The starting design is an 89-residue minibinder that lays two helices across the strands and loops of a DUF6908 domain-containing protein from Euryarchaeota. All structures and binding effects described here are computed, not measured.

Target sequence: MFINPILSTIERGYRKTMQDVFQSIYQKMAKIGVFDVRQYAVIESPPNVPLCIDKLSDDVYALSQNPEEEGVMYADPDMEIRVDHQKKTAEPLTFQVLEEKRVVYPAPGKVDLKARNELAHFLDNWLSDLIQKGFIRNQ

Starting binder: QTPEEARVAHIRRKHEMTREFMRYIEENAGRLSPERRRALVLYAIALVKFLIGWVQEQLADPNISPESRAELEGMLAQLRADLAELEAQ

Computed backbone of the complex, before any changes:
């Protein structure tokens, strides 16, 4: 039986509004244990690059994977993420790798909606990959 | 810990990781091929240039505390020295 990828994408789109993506991000961050971090933590899952978690404020965290002794030829993402525990949502604020930086809210009252959408989907997928690779605190 | 202190600590950790990467390149120069060593040096240059810009962004805020300003200025001086060292290779 052949599955039509266009139809699958359409069905996923009906179920994946930006609010659904923000809720998915929140749930995955909770599963990893991000919200238990008080200042800084490192989660290791060899042979993968360690996950670094920084609590930047009451409602902002930074997640990153950085080059190590053997870390040539991979990108090191760093994302700042704003969390709303009442709504149980999380959204990207910034994305940085090497010389490239994207900002969702570049000025007061301004939002880059394309960046928000693209970065939210990237973050949602990145967190799934981290969970699959065993990046979970307090297992 | 204030949000300003947390941001400075975040940058500090990135700087420390970058310096560890530079030490790795230096300590392994004899076993790396010239092509591989050059690729790693170029990557380190990119990391250092990014950190310089990031620190300069923080220093552009006139309201940062004197303690954060002093630490960021120290990091900037070290990053510029690191860049010069890498570019000499």
């Amino acid at each position: 039986m052949f599955i039509n990828p266009i139809l699958s994408t359409i069905e996923r789109g009906y179920r994946k509004t930006m609010q659904d993506v923000f809720q998915s991000i929140y749930q995955k961050m909770a599963k990893i244990g991000v919200f238990d971090v008080r200042q800084y933590a490192v989660i290791e899952s060899p042979p993968n690059v360690p996950l670094c978690i920084d609590k930047l404020s009451d409602d902002v965290y930074a997640l990153s994977q950085n080059p190590e002794e053997e870390g040539v030829m991979y990108a090191d993402p760093d994302m700042e993420i704003r969390v709303d525990h009442q709504k149980k949502t999380a959204e990207p604020l910034t994305f940085q790798v090497l010389e490239e930086k994207r900002v969702v809210y570049p000025a007061p009252g301004k939002v880059d909606l394309k960046a928000r959408n693209e970065l939210a989907h990237f973050l949602d997928n990145w967190l799934s990959d981290l969970i699959q690779k065993g990046f979970i605190r307090n297992q | 810990q204030t949000p300003e202190e947390a941001r400075v600590a975040h940058i500090r950790r990135k700087h420390e990781m970058t310096r560890e990467f530079m030490r790795y390149i230096e300590e392994n120069a004899g076993r790396l091929s010239p092509e591989r060593r050059r690729a790693l040096v170029l990557y380190a240059i990119a990391l250092v240039k990014f950190l310089i810009g990031w620190v300069q962004e923080q220093l552009a805020d006139p309201n940062i505390s004197p303690e954060s300003r002093a630490e960021l200025e120290g990091m900037l001086a070290q990053l510029r020295a690191d860049l010069a060292e890498l570019e000499a290779q």

On binder helix 1, R7, R13 and K14 form salt bridges with the target's E80, D54 and D78 respectively, and H10 hydrogen-bonds to both aspartates. On helix 2, Y43 and F50 rest against the target's L98, while E57 pairs with the target's K101. Each step mutates the running best, initially this design.

## Step 1: R7→K

For R7→K, predicted binding to the target is lower. The original arginine pairs with the target's E80, and the lysine variant cannot be placed reliably. Since the charge is preserved, arginine's longer reach or broad guanidinium group may be what matters.

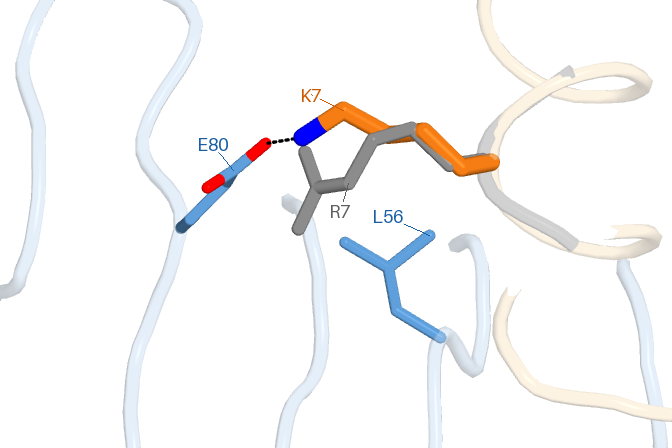
R7→K near target L56 and E80, with the old side chain gray, the new one orange and target residues blue. Here and below, any dashes link polar atoms that lie close in one sampled model; the text counts only contacts that most of the models share.

## Step 2: P3→A and R36→K

The P3→A, R36→K variant is predicted to bind much worse. Binder P3, on helix 1, only grazes target L56 and S57, as R36 on helix 2 does target V72. Such faint contacts do not explain the loss.

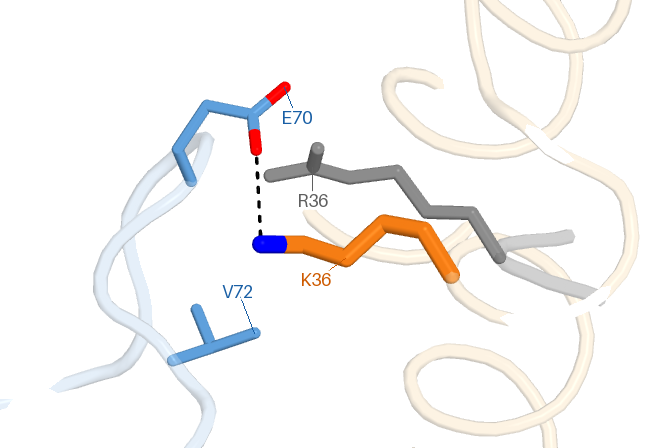
R36→K beside target E70 and V72.

## Step 3: Q1→S and Y24→R

Compared with the running best, Q1→S with Y24→R produces far looser modelled binding. The binder's terminal Q1 lies against target Q39, and Y24 on helix 1 against target E69. Arginine might seem suited to that acidic loop, but the pair yields no dependable complex, and either mutation could be responsible.

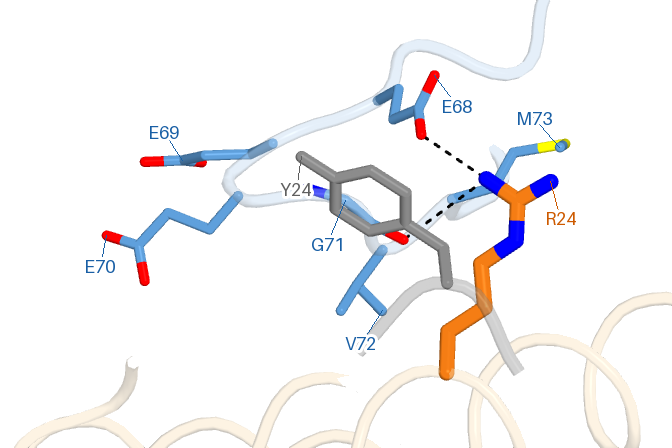
Y24→R by the target loop from E68 to M73.

## Step 4: Y24→V

The Y24→V variant is expected to lose affinity for the target. Short, branched valine probably cannot cover the target's E69 as the tyrosine ring does, and it is also a modest helix former.

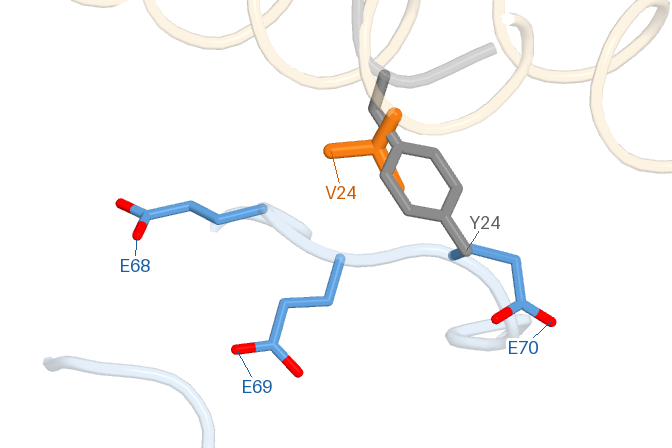
Y24→V with target E68, E69 and E70.

## Step 5: A6→I

A6→I is predicted to leave the binder holding the target much less tightly. Alanine's methyl group, on helix 1, sits against target L56. A bulkier branch may push the helix away from the strand, even though it offers more hydrophobic surface.

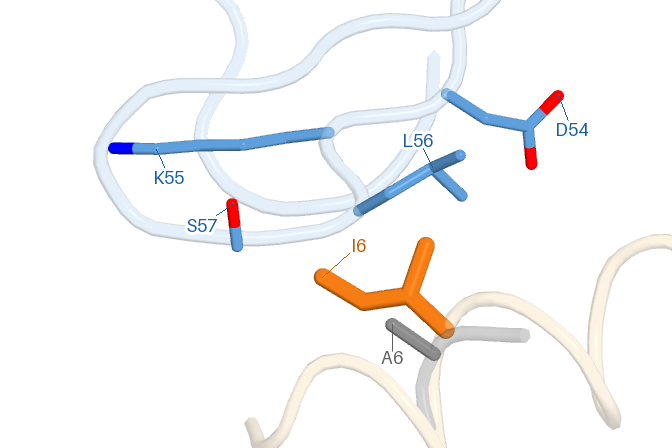
A6→I overlaid on the earlier pose, near target D54 to S57.

## Step 6: L47→Y

Carrying L47→Y, the binder forms a modelled interaction that roughly matches that of the running best. On helix 2, leucine just brushes target P67, D76 and L98. Tyrosine settles against that L98, but binder K14 stops packing against target N66, so gain and loss may cancel. The mutation is not kept.

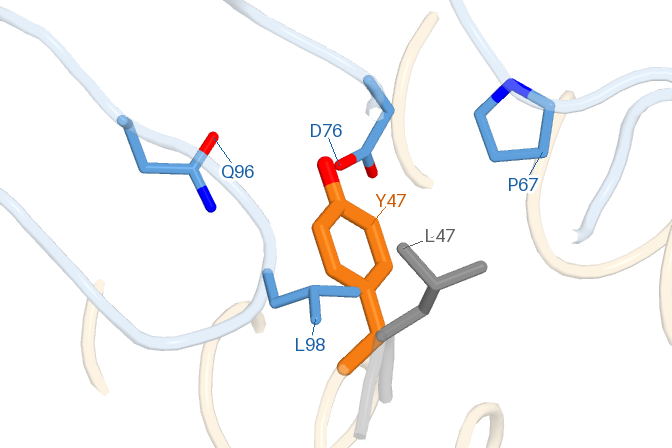
L47→Y among target P67, D76, Q96 and L98.

## Step 7: A46→M

For A46→M, computed binding is far lower. This helix 2 alanine lightly touches target L98 and E99, and the methionine variant has no trustworthy placement. The gap is probably too narrow for a long side chain: light contact need not mean spare room.

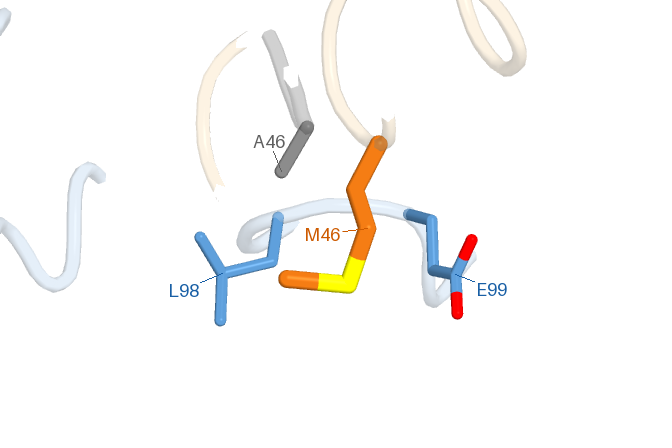
A46→M facing target L98 and E99.

## Step 8: Q1→H and E57→W

The Q1→H, E57→W variant binds much worse in the prediction. Binder Q1 originally meets target Q39, and E57 forms a salt bridge with target K101. Tryptophan cannot supply that charge, a plausible cost, although the histidine may also contribute.

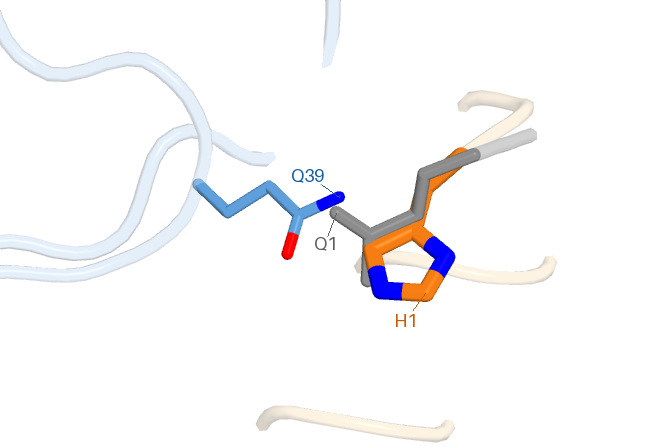
Q1→H next to target Q39.

## Step 9: L40→M

L40→M produces predicted binding about equivalent to the running best. Leucine, on helix 2, skims target V72, while methionine finds no lasting partner. Binder A46 gains packing against target L98, and binder F50 against target K101, without evident benefit. The starting design remains the running best.

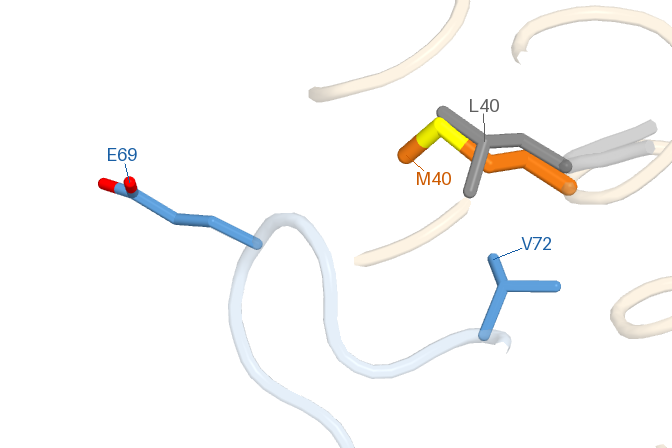
L40→M near target E69 and V72.

## Step 10: A6→W

The A6→W variant is expected to lose a great deal of affinity. As with isoleucine, a larger group replaces the methyl facing target L56, and no reliable complex emerges. Two differently shaped residues faring alike suggests that size is the problem.

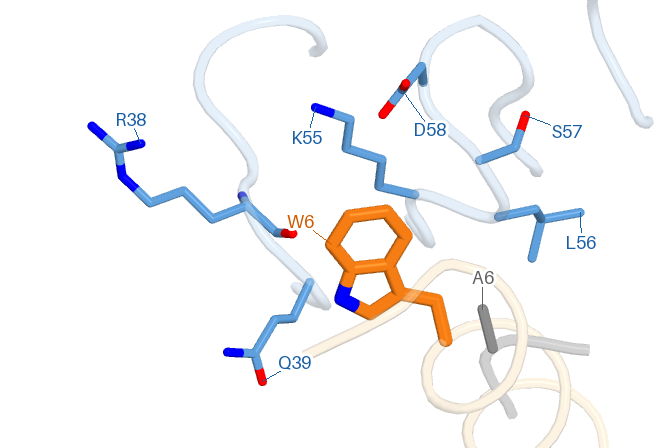
A6→W amid target R38, Q39 and K55 to D58.

## Step 11: H10→M

By prediction, H10→M leaves the binder attached far less tightly. Histidine hydrogen-bonds to target D54 and D78 while nestling against target L56 and A62. Methionine offers packing but no side-chain hydrogen-bond donor, so it probably leaves those carboxylates poorly satisfied.

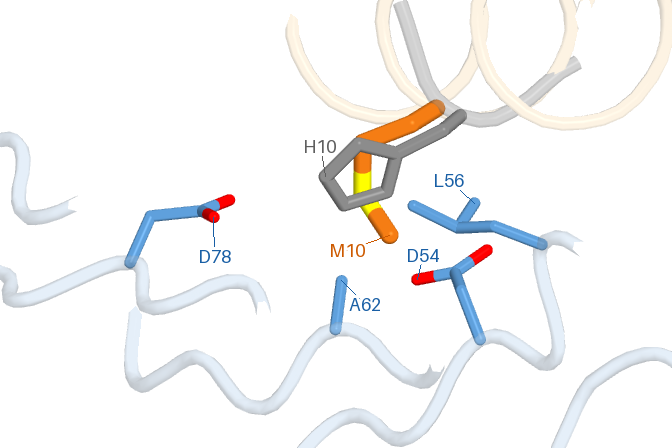
H10→M overlaid on the earlier pose, with target D54, L56, A62 and D78.

## Step 12: M17→K and V41→I

With M17→K and V41→I, the computed interaction is weaker than that of the running best. M17 on helix 1 leans on target N66, whereas V41 on helix 2 has no consistent target contact. A charge may be unwelcome at 17, or isoleucine may disturb the binder's own packing. This step cannot separate the two.

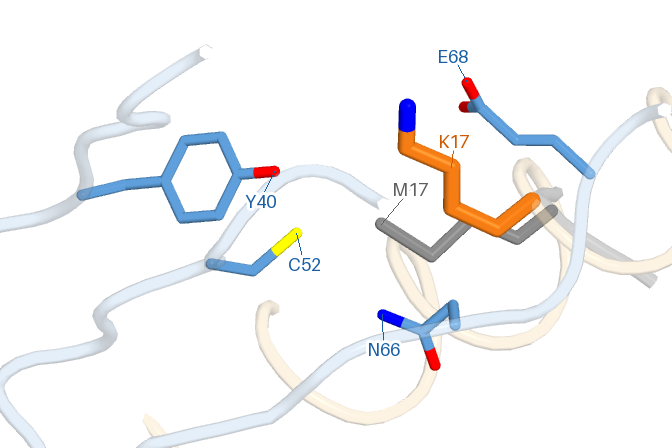
M17→K among target Y40, C52, N66 and E68.

## Step 13: R7→E and Y24→W

For R7→E with Y24→W, predicted binding falls steeply. The first mutation replaces the salt bridge to target E80 with like charges, and the second enlarges the ring against target E69. Repulsion is a likely cause, though tryptophan's own effect is unknown.

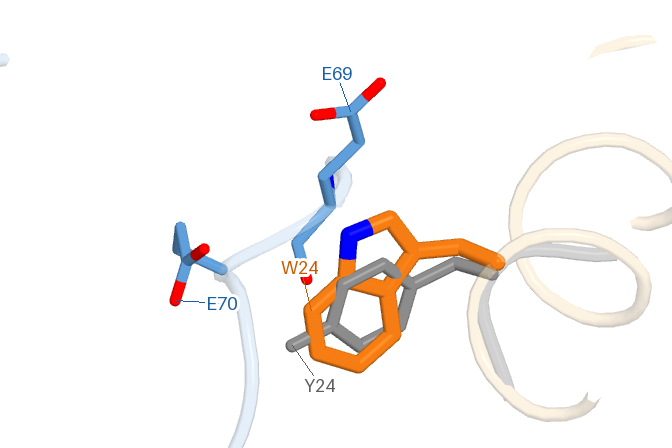
Y24→W overlaid on the earlier pose, beside target E69 and E70.

## Step 14: P3→A and R7→E

The P3→A, R7→E variant is modelled as binding far worse. Again an acid faces target E80, while the binder also loses the proline bordering target L56 and S57. Charge reversal is the readier explanation, but P3→A was also part of the large loss in step 2, so neither is cleared.

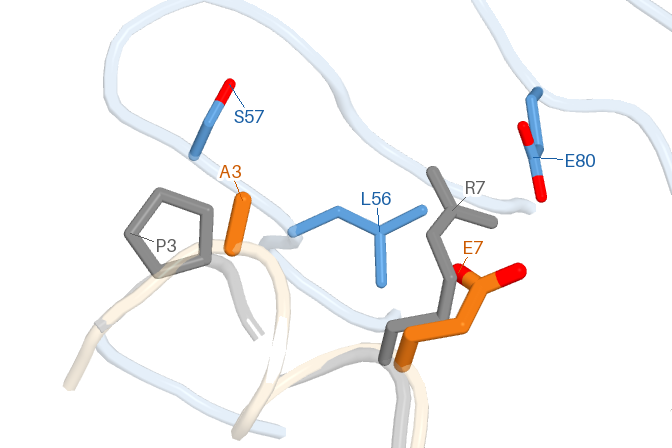
R7→E and P3→A overlaid on the earlier pose, with target L56, S57 and E80.

## Step 15: R13→W and F21→I

Together, R13→W and F21→I produce much looser predicted binding. Binder R13 lies against target Y40 and pairs with target D54, while F21, further along helix 1, hardly reaches target E68 and G71. Trading the salt bridge for a bulky neutral ring could explain the result, but that mutation is not isolated.

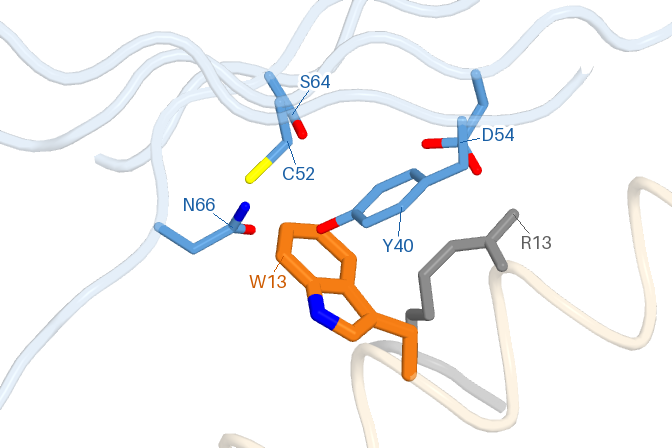
R13→W overlaid on the earlier pose, near target Y40, C52 and D54.

## Step 16: Y43→L

The Y43→L variant is predicted to lose affinity. Tyrosine packs against target P67 and L98 and hydrogen-bonds to the backbone of target Y74. Leucine is shorter and wholly nonpolar, so this site may need a side chain with both reach and a polar tip.

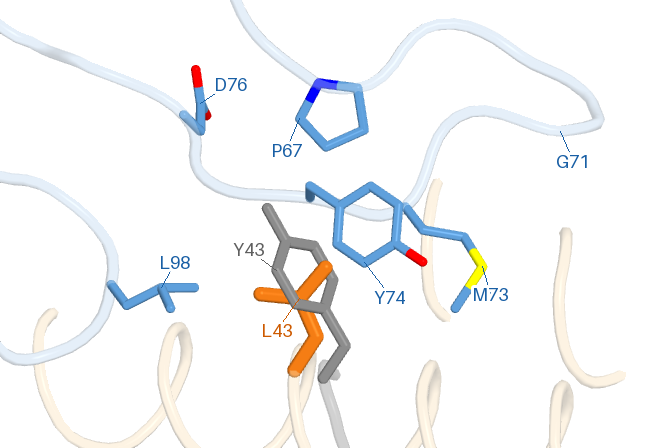
Y43→L among target P67, M73, Y74, D76 and L98.

## Step 17: K14→A and Y24→K

K14→A with Y24→K is expected to leave the binder gripping much less tightly. Alanine cannot make K14's salt bridge to target D78 or its hydrogen bonds to target S64 and N66. The ring against target E69 disappears too, and both losses may count.

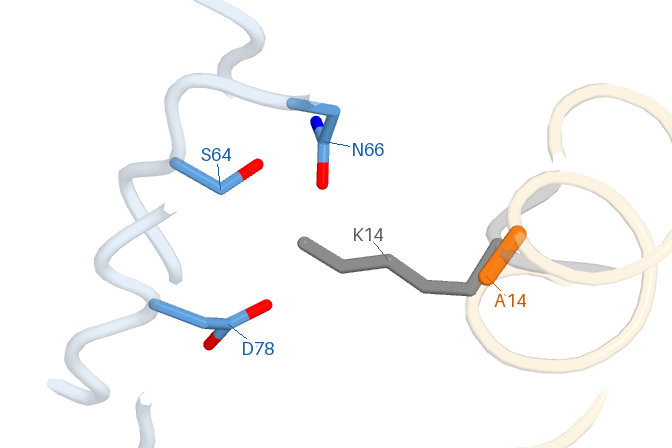
K14→A overlaid on the earlier pose, with target S64, N66 and D78.

## Step 18: M17→F and F50→M

Carrying M17→F and F50→M, the binder forms a predicted interaction far stronger than that of the running best. At 17, phenylalanine meets target P67, where methionine met target N66. At 50, methionine keeps the old ring's contacts with target Q96 and L98.

The surroundings shift as well. Binder Y43 now packs against target M73, and binder A46 against target L98 and E99. Meanwhile, binder H10 loses its packing with target L56, and K14 gives up its hydrogen bond to target S64 and its packing with target N66. A flexible methionine may let helix 2 settle closer while the new ring finds a good partner in proline, but the credit belongs to the pair. Both mutations enter the running best.

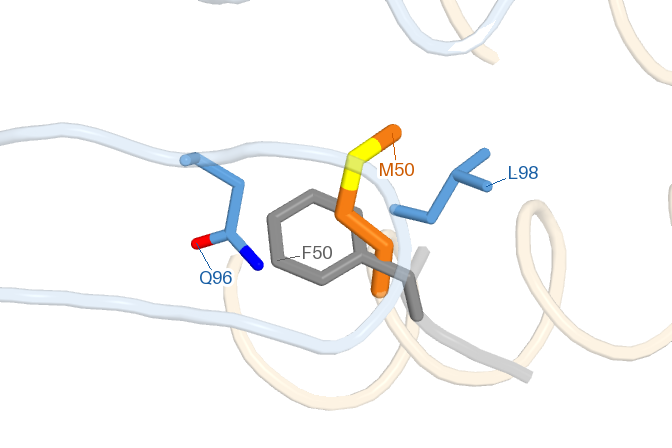
F50→M against target Q96 and L98.

## Step 19: Y43→R

For Y43→R, predicted binding to the target is higher. In the running best, tyrosine rests on target M73 and L98. Arginine instead forms a salt bridge with target D76. Binder K14 also regains its packing against target N66, and F17 picks up target C52. Unlike leucine in step 16, arginine is long and ends in a charged group, which probably suits this acidic loop position. The mutation is kept.

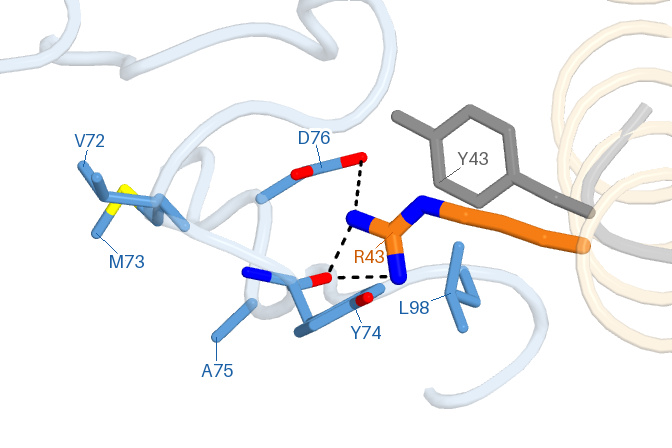
Y43→R beside target V72 to D76 and L98.

## The resulting design

The best design overall carries M17→F, Y43→R and F50→M. It is predicted to bind far better than the start, with a confidently modelled interface.

Final binder: QTPEEARVAHIRRKHEFTREFMRYIEENAGRLSPERRRALVLRAIALVKMLIGWVQEQLADPNISPESRAELEGMLAQLRADLAELEAQ

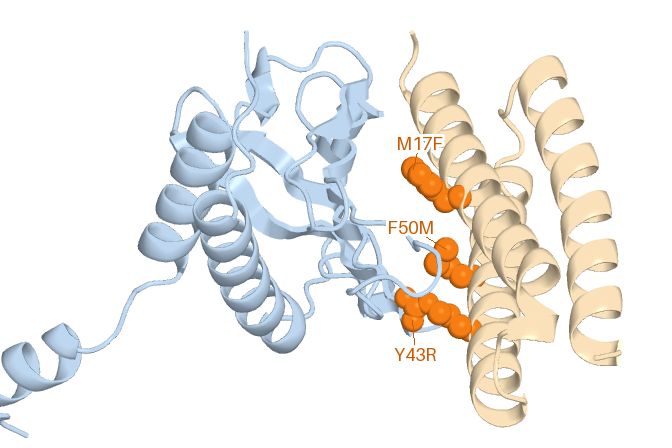
The whole final complex, with the target pale blue, the binder pale orange and the side chains that differ from the start as orange spheres.

## What this target wants

The predictions favor positive charges and hydrogen-bond donors facing the target's acids. In the final model, binder R7 pairs with target E80, R13 with target D54, K14 with target D78 and R43 with target D76, while H10 links target D54 and D78. Single mutations support the choices at 7, 10 and 43, whereas the evidence for 13 and 14 comes from contacts and paired mutations. Further out, binder R31 and R36 engage target E70, and binder E57 complements target K101.

For packing, the predictions favor small residues at binder positions 6 and 46, where alanines meet target L56 and L98 respectively, and tyrosine at 24 against target E69 and E70. They also favor the combination of an aromatic F17, against target C52 and N66, with a flexible M50, against target Q96 and L98. Nearby, binder W54 adds packing and a hydrogen bond to target Q96. Binder positions 40 and 47 each tolerate the one substitution tried, without gain.

By these predictions, a binder should avoid bulk at 6 and 46, shorter aliphatic residues at 24 and 43, and the loss of charged or hydrogen-bonding groups along helix 1, where even lysine is a poor stand-in for R7.